Designing a nanobody against an eL8/eL30/eS12/Gadd45 domain protein

How does a binder hold a surface where greasy side chains, charged groups and exposed backbone lie side by side? Covering the grease is favorable, but every polar group buried along the way gives up water and needs a new partner. That was the problem posed by this site on a ribosomal protein eL8/eL30/eS12/Gadd45 domain-containing protein from Bacillota.

The target sequence was: MAMPHRLQTAKARAVGTRQTMRALEKGIAEVVFVAQDAEERVTRPVLELARRRGIPCVPVATMSELGKHCNINVGAATAAILRSELPRRATASG

The starting nanobody was: DVQLVESGGGLVQAGGSLRLSCAASGFTFSDYYMYWGRQAPGKGREWVSGINPDGTPMYYADSVKGRFTISRDNAKNTLYLQMNNLKPEDTALYYCARFKTGPPAGNYWGQGTQVTVSS

Structure prediction before any mutation:
Amino acid sequence: MAMPHRLQTAKARAVGTRQTMRALEKGIAEVVFVAQDAEERVTRPVLELARRRGIPCVPVATMSELGKHCNINVGAATAAILRSELPRRATASG
Amino acid sequence: DVQLVESGGGLVQAGGSLRLSCAASGFTFSDYYMYWGRQAPGKGREWVSGINPDGTPMYYADSVKGRFTISRDNAKNTLYLQMNNLKPEDTALYYCARFKTGPPAGNYWGQGTQVTVSS
């Protein structure tokens, strides 16, 4: 239920600020995560781009905790869950 | 000095509504991401909702989607949480927070306002 758990089980994710920025630029980020102990200089570009693209941001207490949610043994300043491609077709009543 | 003062909590029956307010002072409110969090008795804190500096909502916990609406009025330096269709599990101390990154880690938060939902 908690949002960081979704990151841990996501099939497609971006880990680290470079990948997260690229996912935002490509329009494939569904939600981004930002570690609160990361330096503002690192996190601000992610937050600004996410805002411009209307992508939700979720704070995570530390880079160590965010790294754990990404299933890596190092910290991460930012990460994202990536939306799966397709479909664009709505099937309202069906 | 930074101050965040929550208000609008109270006792309400399940299915009812409350509107929380957070009055901010001591910083440029319109520059900051703002969040509502809550802490139920005997439980850890959880983020409830977040909002961009420009007033567009950016986050809702799954447990409150469709029932709660975050908003802000930057001219009045005030953050809001409209809570509809309240449930007993929404009982908690609600606090607003100014988002901050950088060492040392942490948010600046208010004292909180109590919301109690009776069945």

Residues are numbered sequentially along each chain, not by an antibody scheme. The target offered a helix carrying L47 and R51, a strand from C57 to P59, and a loop around Q36. All structures and outcomes were computed rather than measured, with each replacement judged by how a structure prediction rated the interface.

Round 1. T56I, in the binder's CDR2, came out ahead in the prediction and was kept. Neither side chain touched the target steadily, so direct contact did not explain the gain. Elsewhere, binder K100 acquired a salt bridge with target E40.

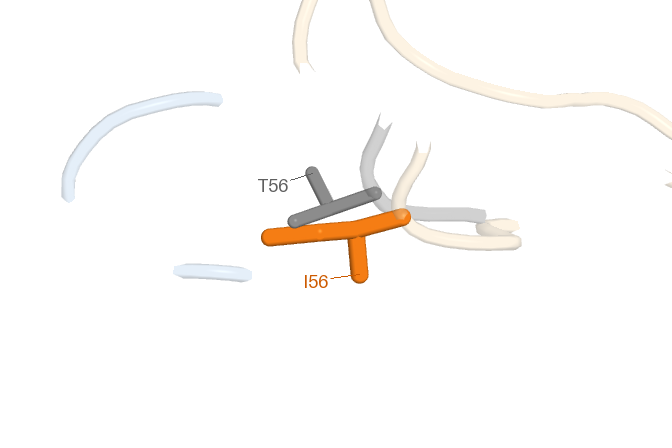
T56I, old side chain gray and new orange; target residues, blue in other close-ups, are too distant to appear. Dashes in these pictures mark polar contacts in a single prediction; some don't hold up in repeat predictions, and the text doesn't count them.

Round 2. N52W and P53W, also in CDR2, were together predicted to boost binding, and both were carried forward. The old residues had reached only target R51. In a shifted pose, W52 lay against target A50, R51 and C57, and W53 against target L47 and R51. Broad rings plausibly suited both the leucine and arginine's long, flat-ended side chain.

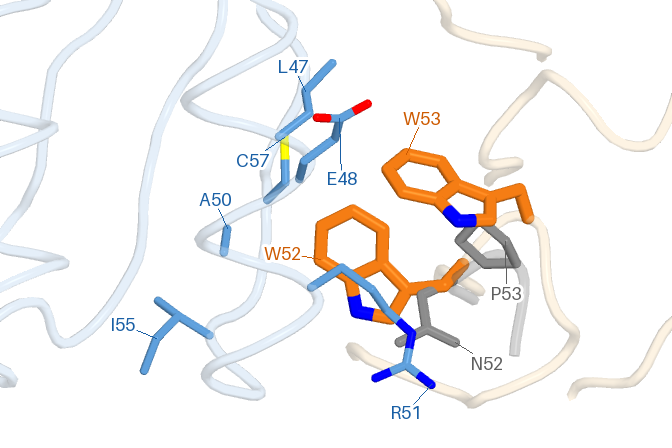
N52W and P53W with target L47, A50, R51 and C57.

Round 3. P103S, in CDR3, gave a poorer predicted binder and was dropped. Proline had made no lasting contact, and serine only grazed target Q36. Binder Y33 and M58 each lost some packing, but the cause remained unclear.

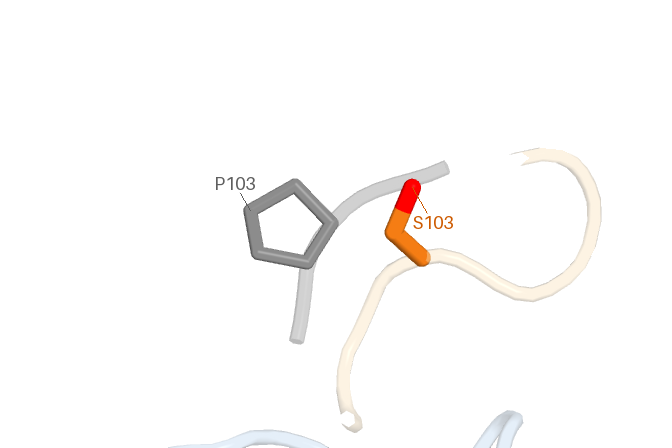
P103S, with no target residue near enough to draw.

Round 4. Y59L with P103S came out behind the best design so far in the prediction. In CDR2, leucine traded tyrosine's contact with target M3 for target P56, and binder Y35 lost its hydrogen bond to the target C57 backbone. Serine made no steady contact, and either replacement could have contributed.

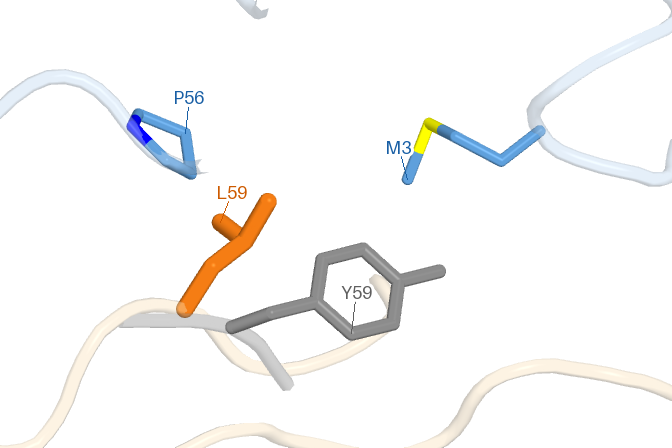
Y59L with target M3 and P56.

Round 5. D54Q with G102R was predicted to destabilize the complex greatly. D54, in CDR2, had formed a salt bridge with target R51, while G102, in CDR3, had brushed target E40. Lost charge or added bulk might have been responsible, but the variant could not be placed reliably.

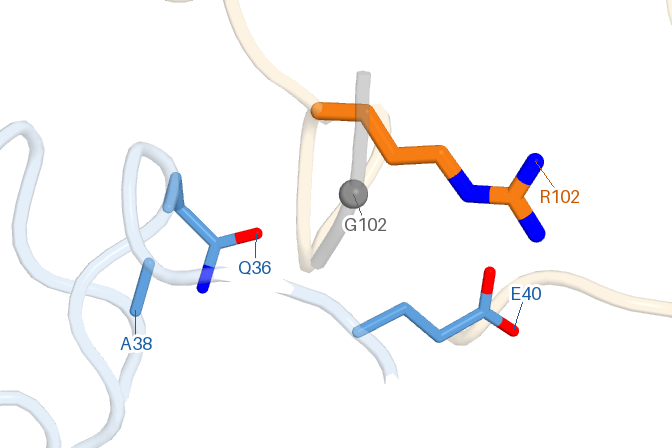
G102R laid onto the earlier pose, with target Q36, A38 and E40.

Round 6. I56R was predicted to diminish binding sharply. Isoleucine had rested against target R51 since the tryptophans arrived. Arginine put a second positive charge beside that residue, making repulsion the likely explanation.

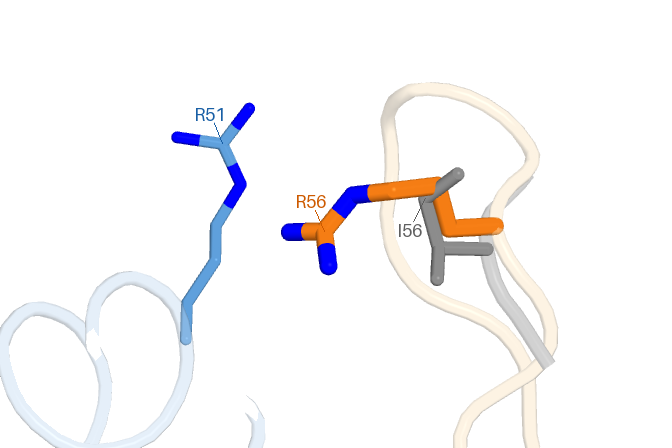
I56R with target R51.

Round 7. Y35V with D54W made a far poorer predicted binder. It removed the CDR1 tyrosine that bonded to the target C57 backbone and touched target P59, along with the carboxylate paired with target R51. No trustworthy pose emerged, and the two losses could not be separated.

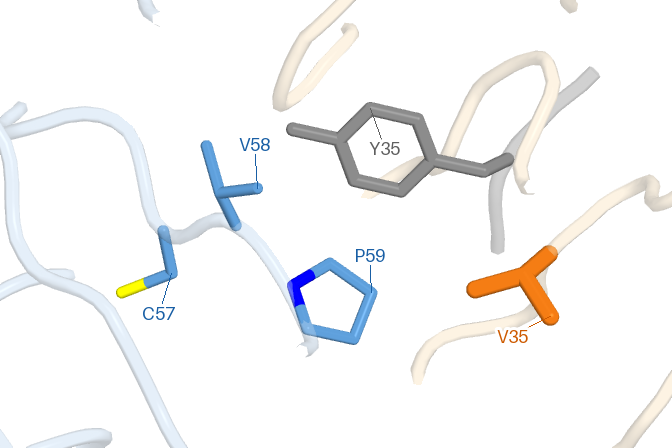
Y35V with target C57, V58 and P59.

Round 8. With Y33G and P103S, the nanobody was predicted to bind more tightly and became the best design so far. Glycine, in CDR1, gave up tyrosine's contacts with target Q36, L47 and C57, while serine skimmed target Q36 and D37. The pose moved, and binder F99 settled against target V34 and L47. Since P103S alone had fallen behind, removing the tyrosine probably mattered, perhaps by making room.

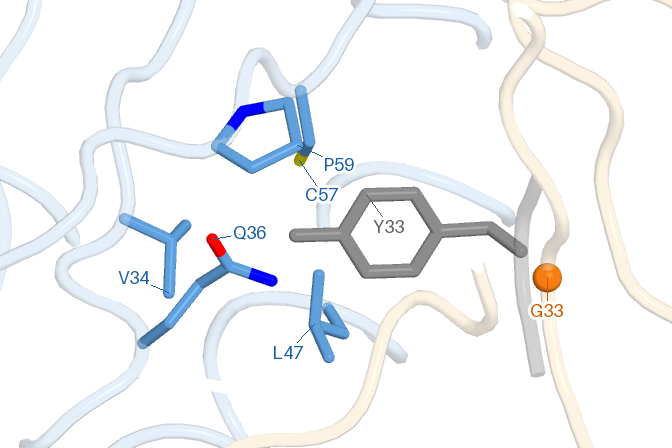
Y33G with target V34, Q36, L47, C57 and P59.

Round 9. T101H, in CDR3, came out far behind in the prediction. Threonine had hydrogen-bonded to target T43 and the target A38 backbone. Histidine bonded to target Q36 instead, and neighboring binder G102 also lost its bond to A38. The ring apparently disrupted a closely fitted polar network.

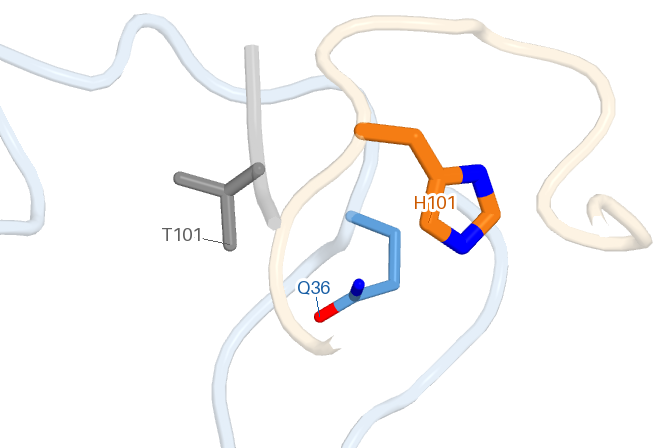
T101H with target Q36, the old binder laid onto the new pose.

Round 10. Y59L, now alone, was predicted to diminish binding. Tyrosine had covered target M3 and V58, whereas leucine met target P56. Binder Y35 and framework W47 both lost hydrogen bonds to the target strand, suggesting that the ring had helped align them.

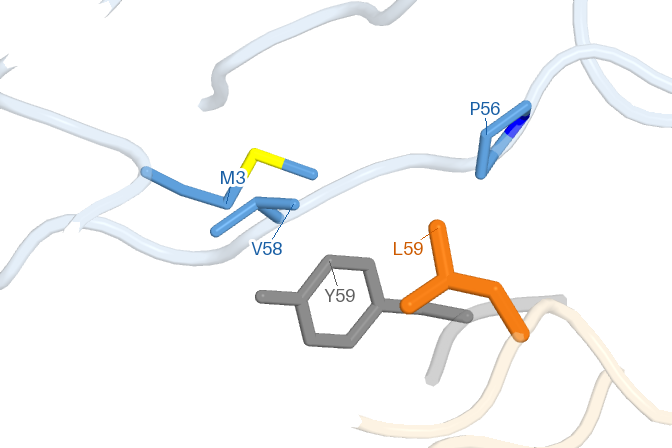
Y59L with target M3, P56 and V58.

Round 11. M58V, in CDR2, yielded a much poorer predicted binder. Valine kept methionine's contacts with target P56 and C57 and even added a backbone hydrogen bond to the latter. However, binder W52, I56 and F99 each lost packing, which may have outweighed the local gain.

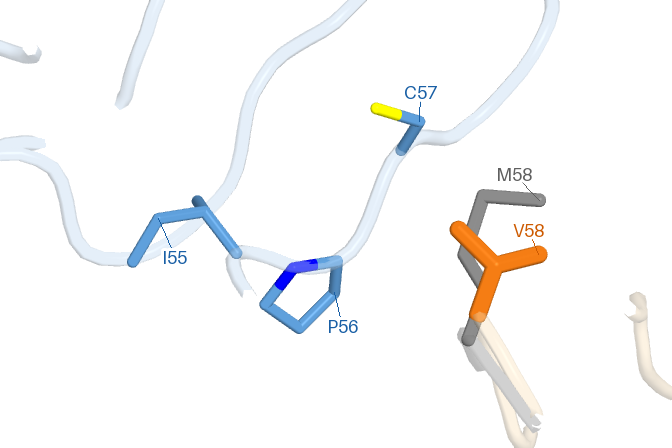
M58V with target I55, P56 and C57.

Round 12. W52F with D54A was predicted to destabilize the complex severely. It shrank the ring spanning target L47, A50, R51 and C57 and removed the charge facing R51. The modelled pose was too uncertain to show what took their place.

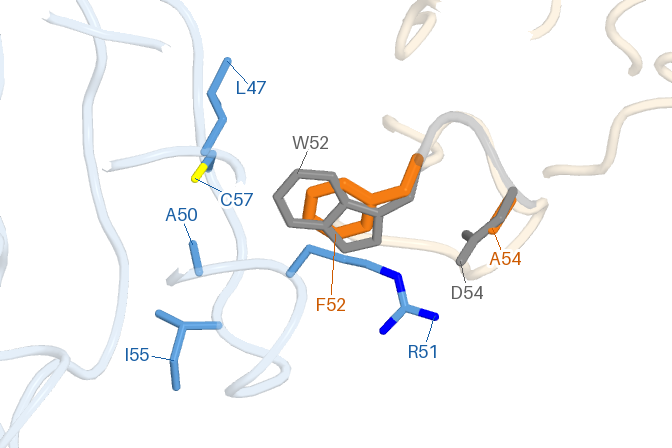
W52F and D54A laid onto the earlier pose, with target L47, A50, R51 and C57.

Round 13. The T101F variant was predicted to bind far more weakly. Phenylalanine reached target V34 and L47 but forfeited threonine's hydrogen bonds to target A38 and T43. Greasy contact seemed a poor substitute for a well-placed hydroxyl.

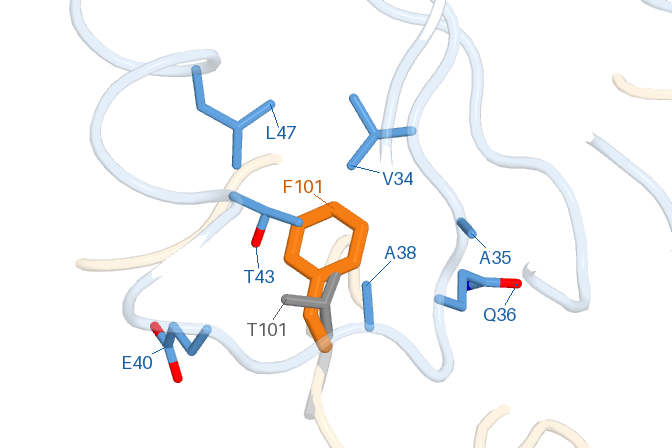
T101F with target V34, Q36, A38, T43 and L47.

Round 14. D54Y fell far behind in the prediction, with no dependable pose. Here the aspartate was replaced alone, strengthening the inference that its salt bridge with target R51 anchored CDR2.

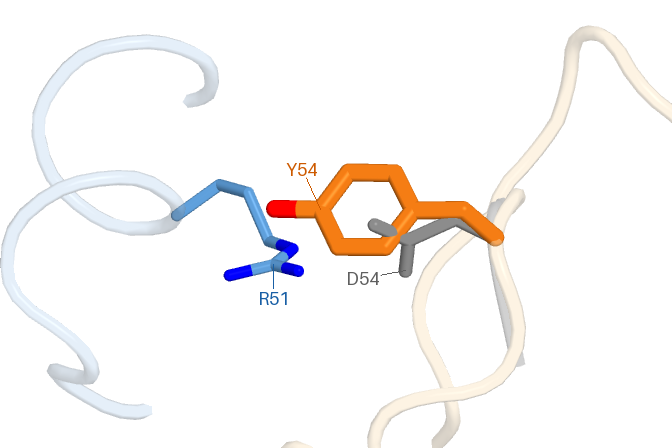
D54Y laid onto the earlier pose, with target R51.

Round 15. G106Y, in CDR3, was predicted to stabilize the complex and was retained. Glycine had scarcely reached target Q36, and tyrosine found no steady partner. Yet binder K100 and S103 gained backbone hydrogen bonds to target Q36, and binder A105 closed against it, so the benefit may have come through loop shape.

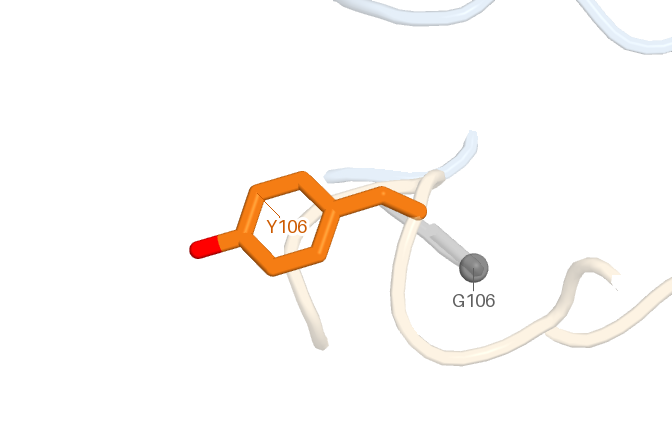
G106Y, the old binder laid onto the new pose, with no target residue near enough to draw.

Round 16. F99L with T101W, both in CDR3, was predicted to diminish binding greatly. Leucine lost phenylalanine's hold on target V34, L47 and C57. Tryptophan covered part of that patch, but without threonine's hydrogen bonds. The binder shifted, and its Y35 and W47 lost their bonds to the target strand.

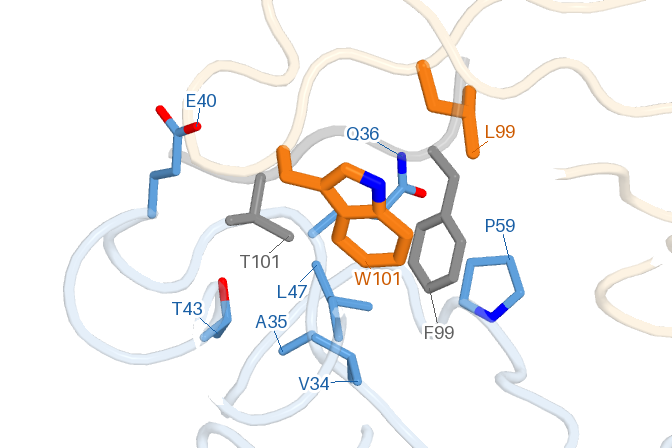
F99L and T101W with target V34, Q36, T43, L47 and P59.

Round 17. Y59V made a poorer predicted binder than the best design so far. Valine still touched target M3 but exchanged target V58 for P56. As with leucine, binder Y35 and W47 lost their strand hydrogen bonds, again suggesting a positioning role for tyrosine.

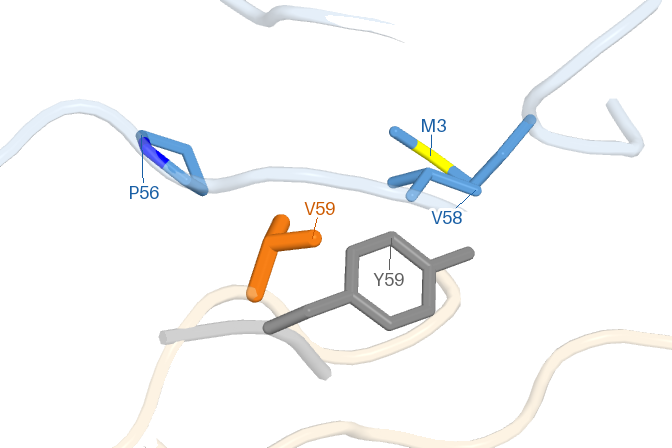
Y59V with target M3, P56 and V58.

Round 18. With W52N and W53S, the nanobody was predicted to bind much more weakly. The tryptophans had covered the target helix around L47 and R51. Asparagine held no stable contact and serine merely grazed target R51, so lost packing was the probable cause.

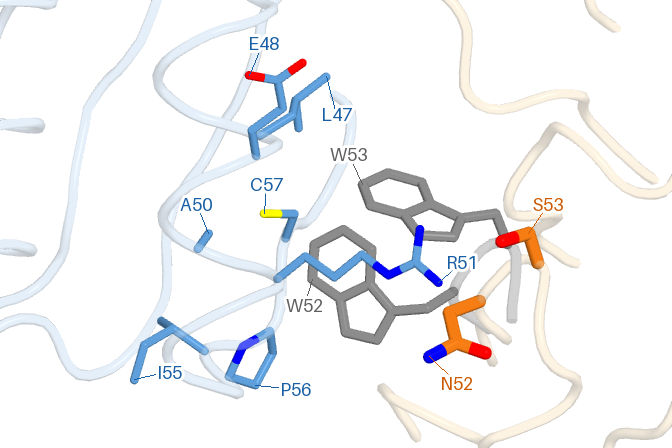
W52N and W53S with target L47, E48, A50, R51 and C57.

Round 19. F99Q came out far behind in the prediction. Of phenylalanine's target partners, V34, L47, C57 and P59, glutamine retained only L47, and binder K100 lost its salt bridge with target E40. A polar amide presumably fitted this greasy patch badly.

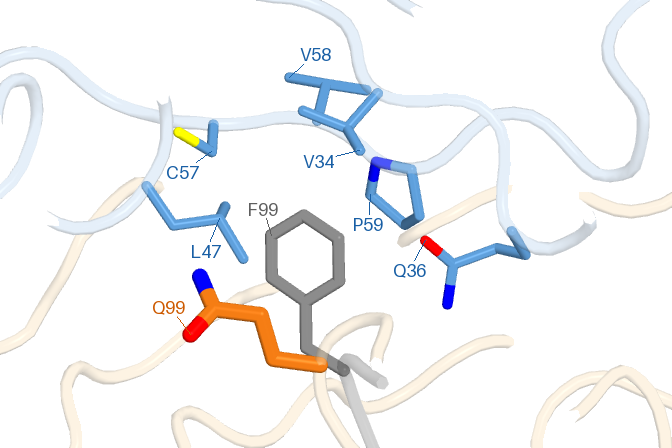
F99Q with target V34, L47, C57 and P59.

The best design overall came from round 15 and carried Y33G, N52W, P53W, T56I, P103S and G106Y. It was a far better predicted binder than the starting nanobody, with a confidently modelled interface.

Its sequence was: DVQLVESGGGLVQAGGSLRLSCAASGFTFSDYGMYWGRQAPGKGREWVSGIWWDGIPMYYADSVKGRFTISRDNAKNTLYLQMNNLKPEDTALYYCARFKTGSPAYNYWGQGTQVTVSS

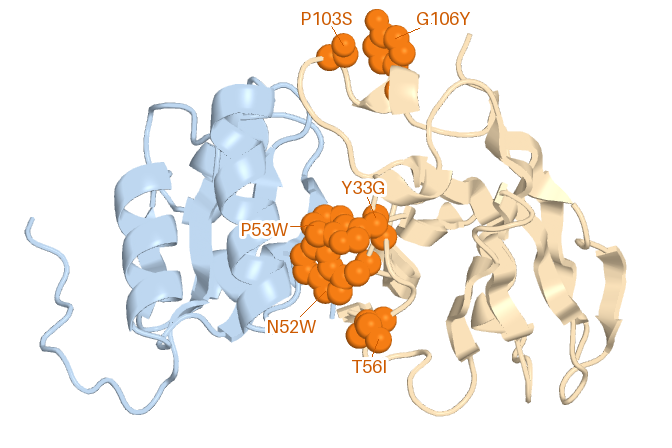
The final complex, target pale blue and binder pale orange, with side chains that differ from the start as orange spheres.

So what did this target want from a binder? At the helix, the predictions favored large aromatic rings at binder positions 52 and 53, tested as a pair, with aspartate at 54 and isoleucine at 56 around target R51. Along the target strand, they favored methionine at binder position 58 and tyrosine at 59, with binder Y35 and W47 bonding to the backbone. In CDR3, they favored phenylalanine at 99 for the hydrophobic patch, threonine's small hydroxyl-bearing side chain at 101, and a backbone lying close to target Q36 and A38. Glycine at binder position 33 and tyrosine at 106 may have helped indirectly.

The predictions argued against placing positive charge beside target R51 or removing its acidic partner, against bulky rings at binder position 101, and against shrinking the side chains that covered the helix, the strand and the greasy patch between them.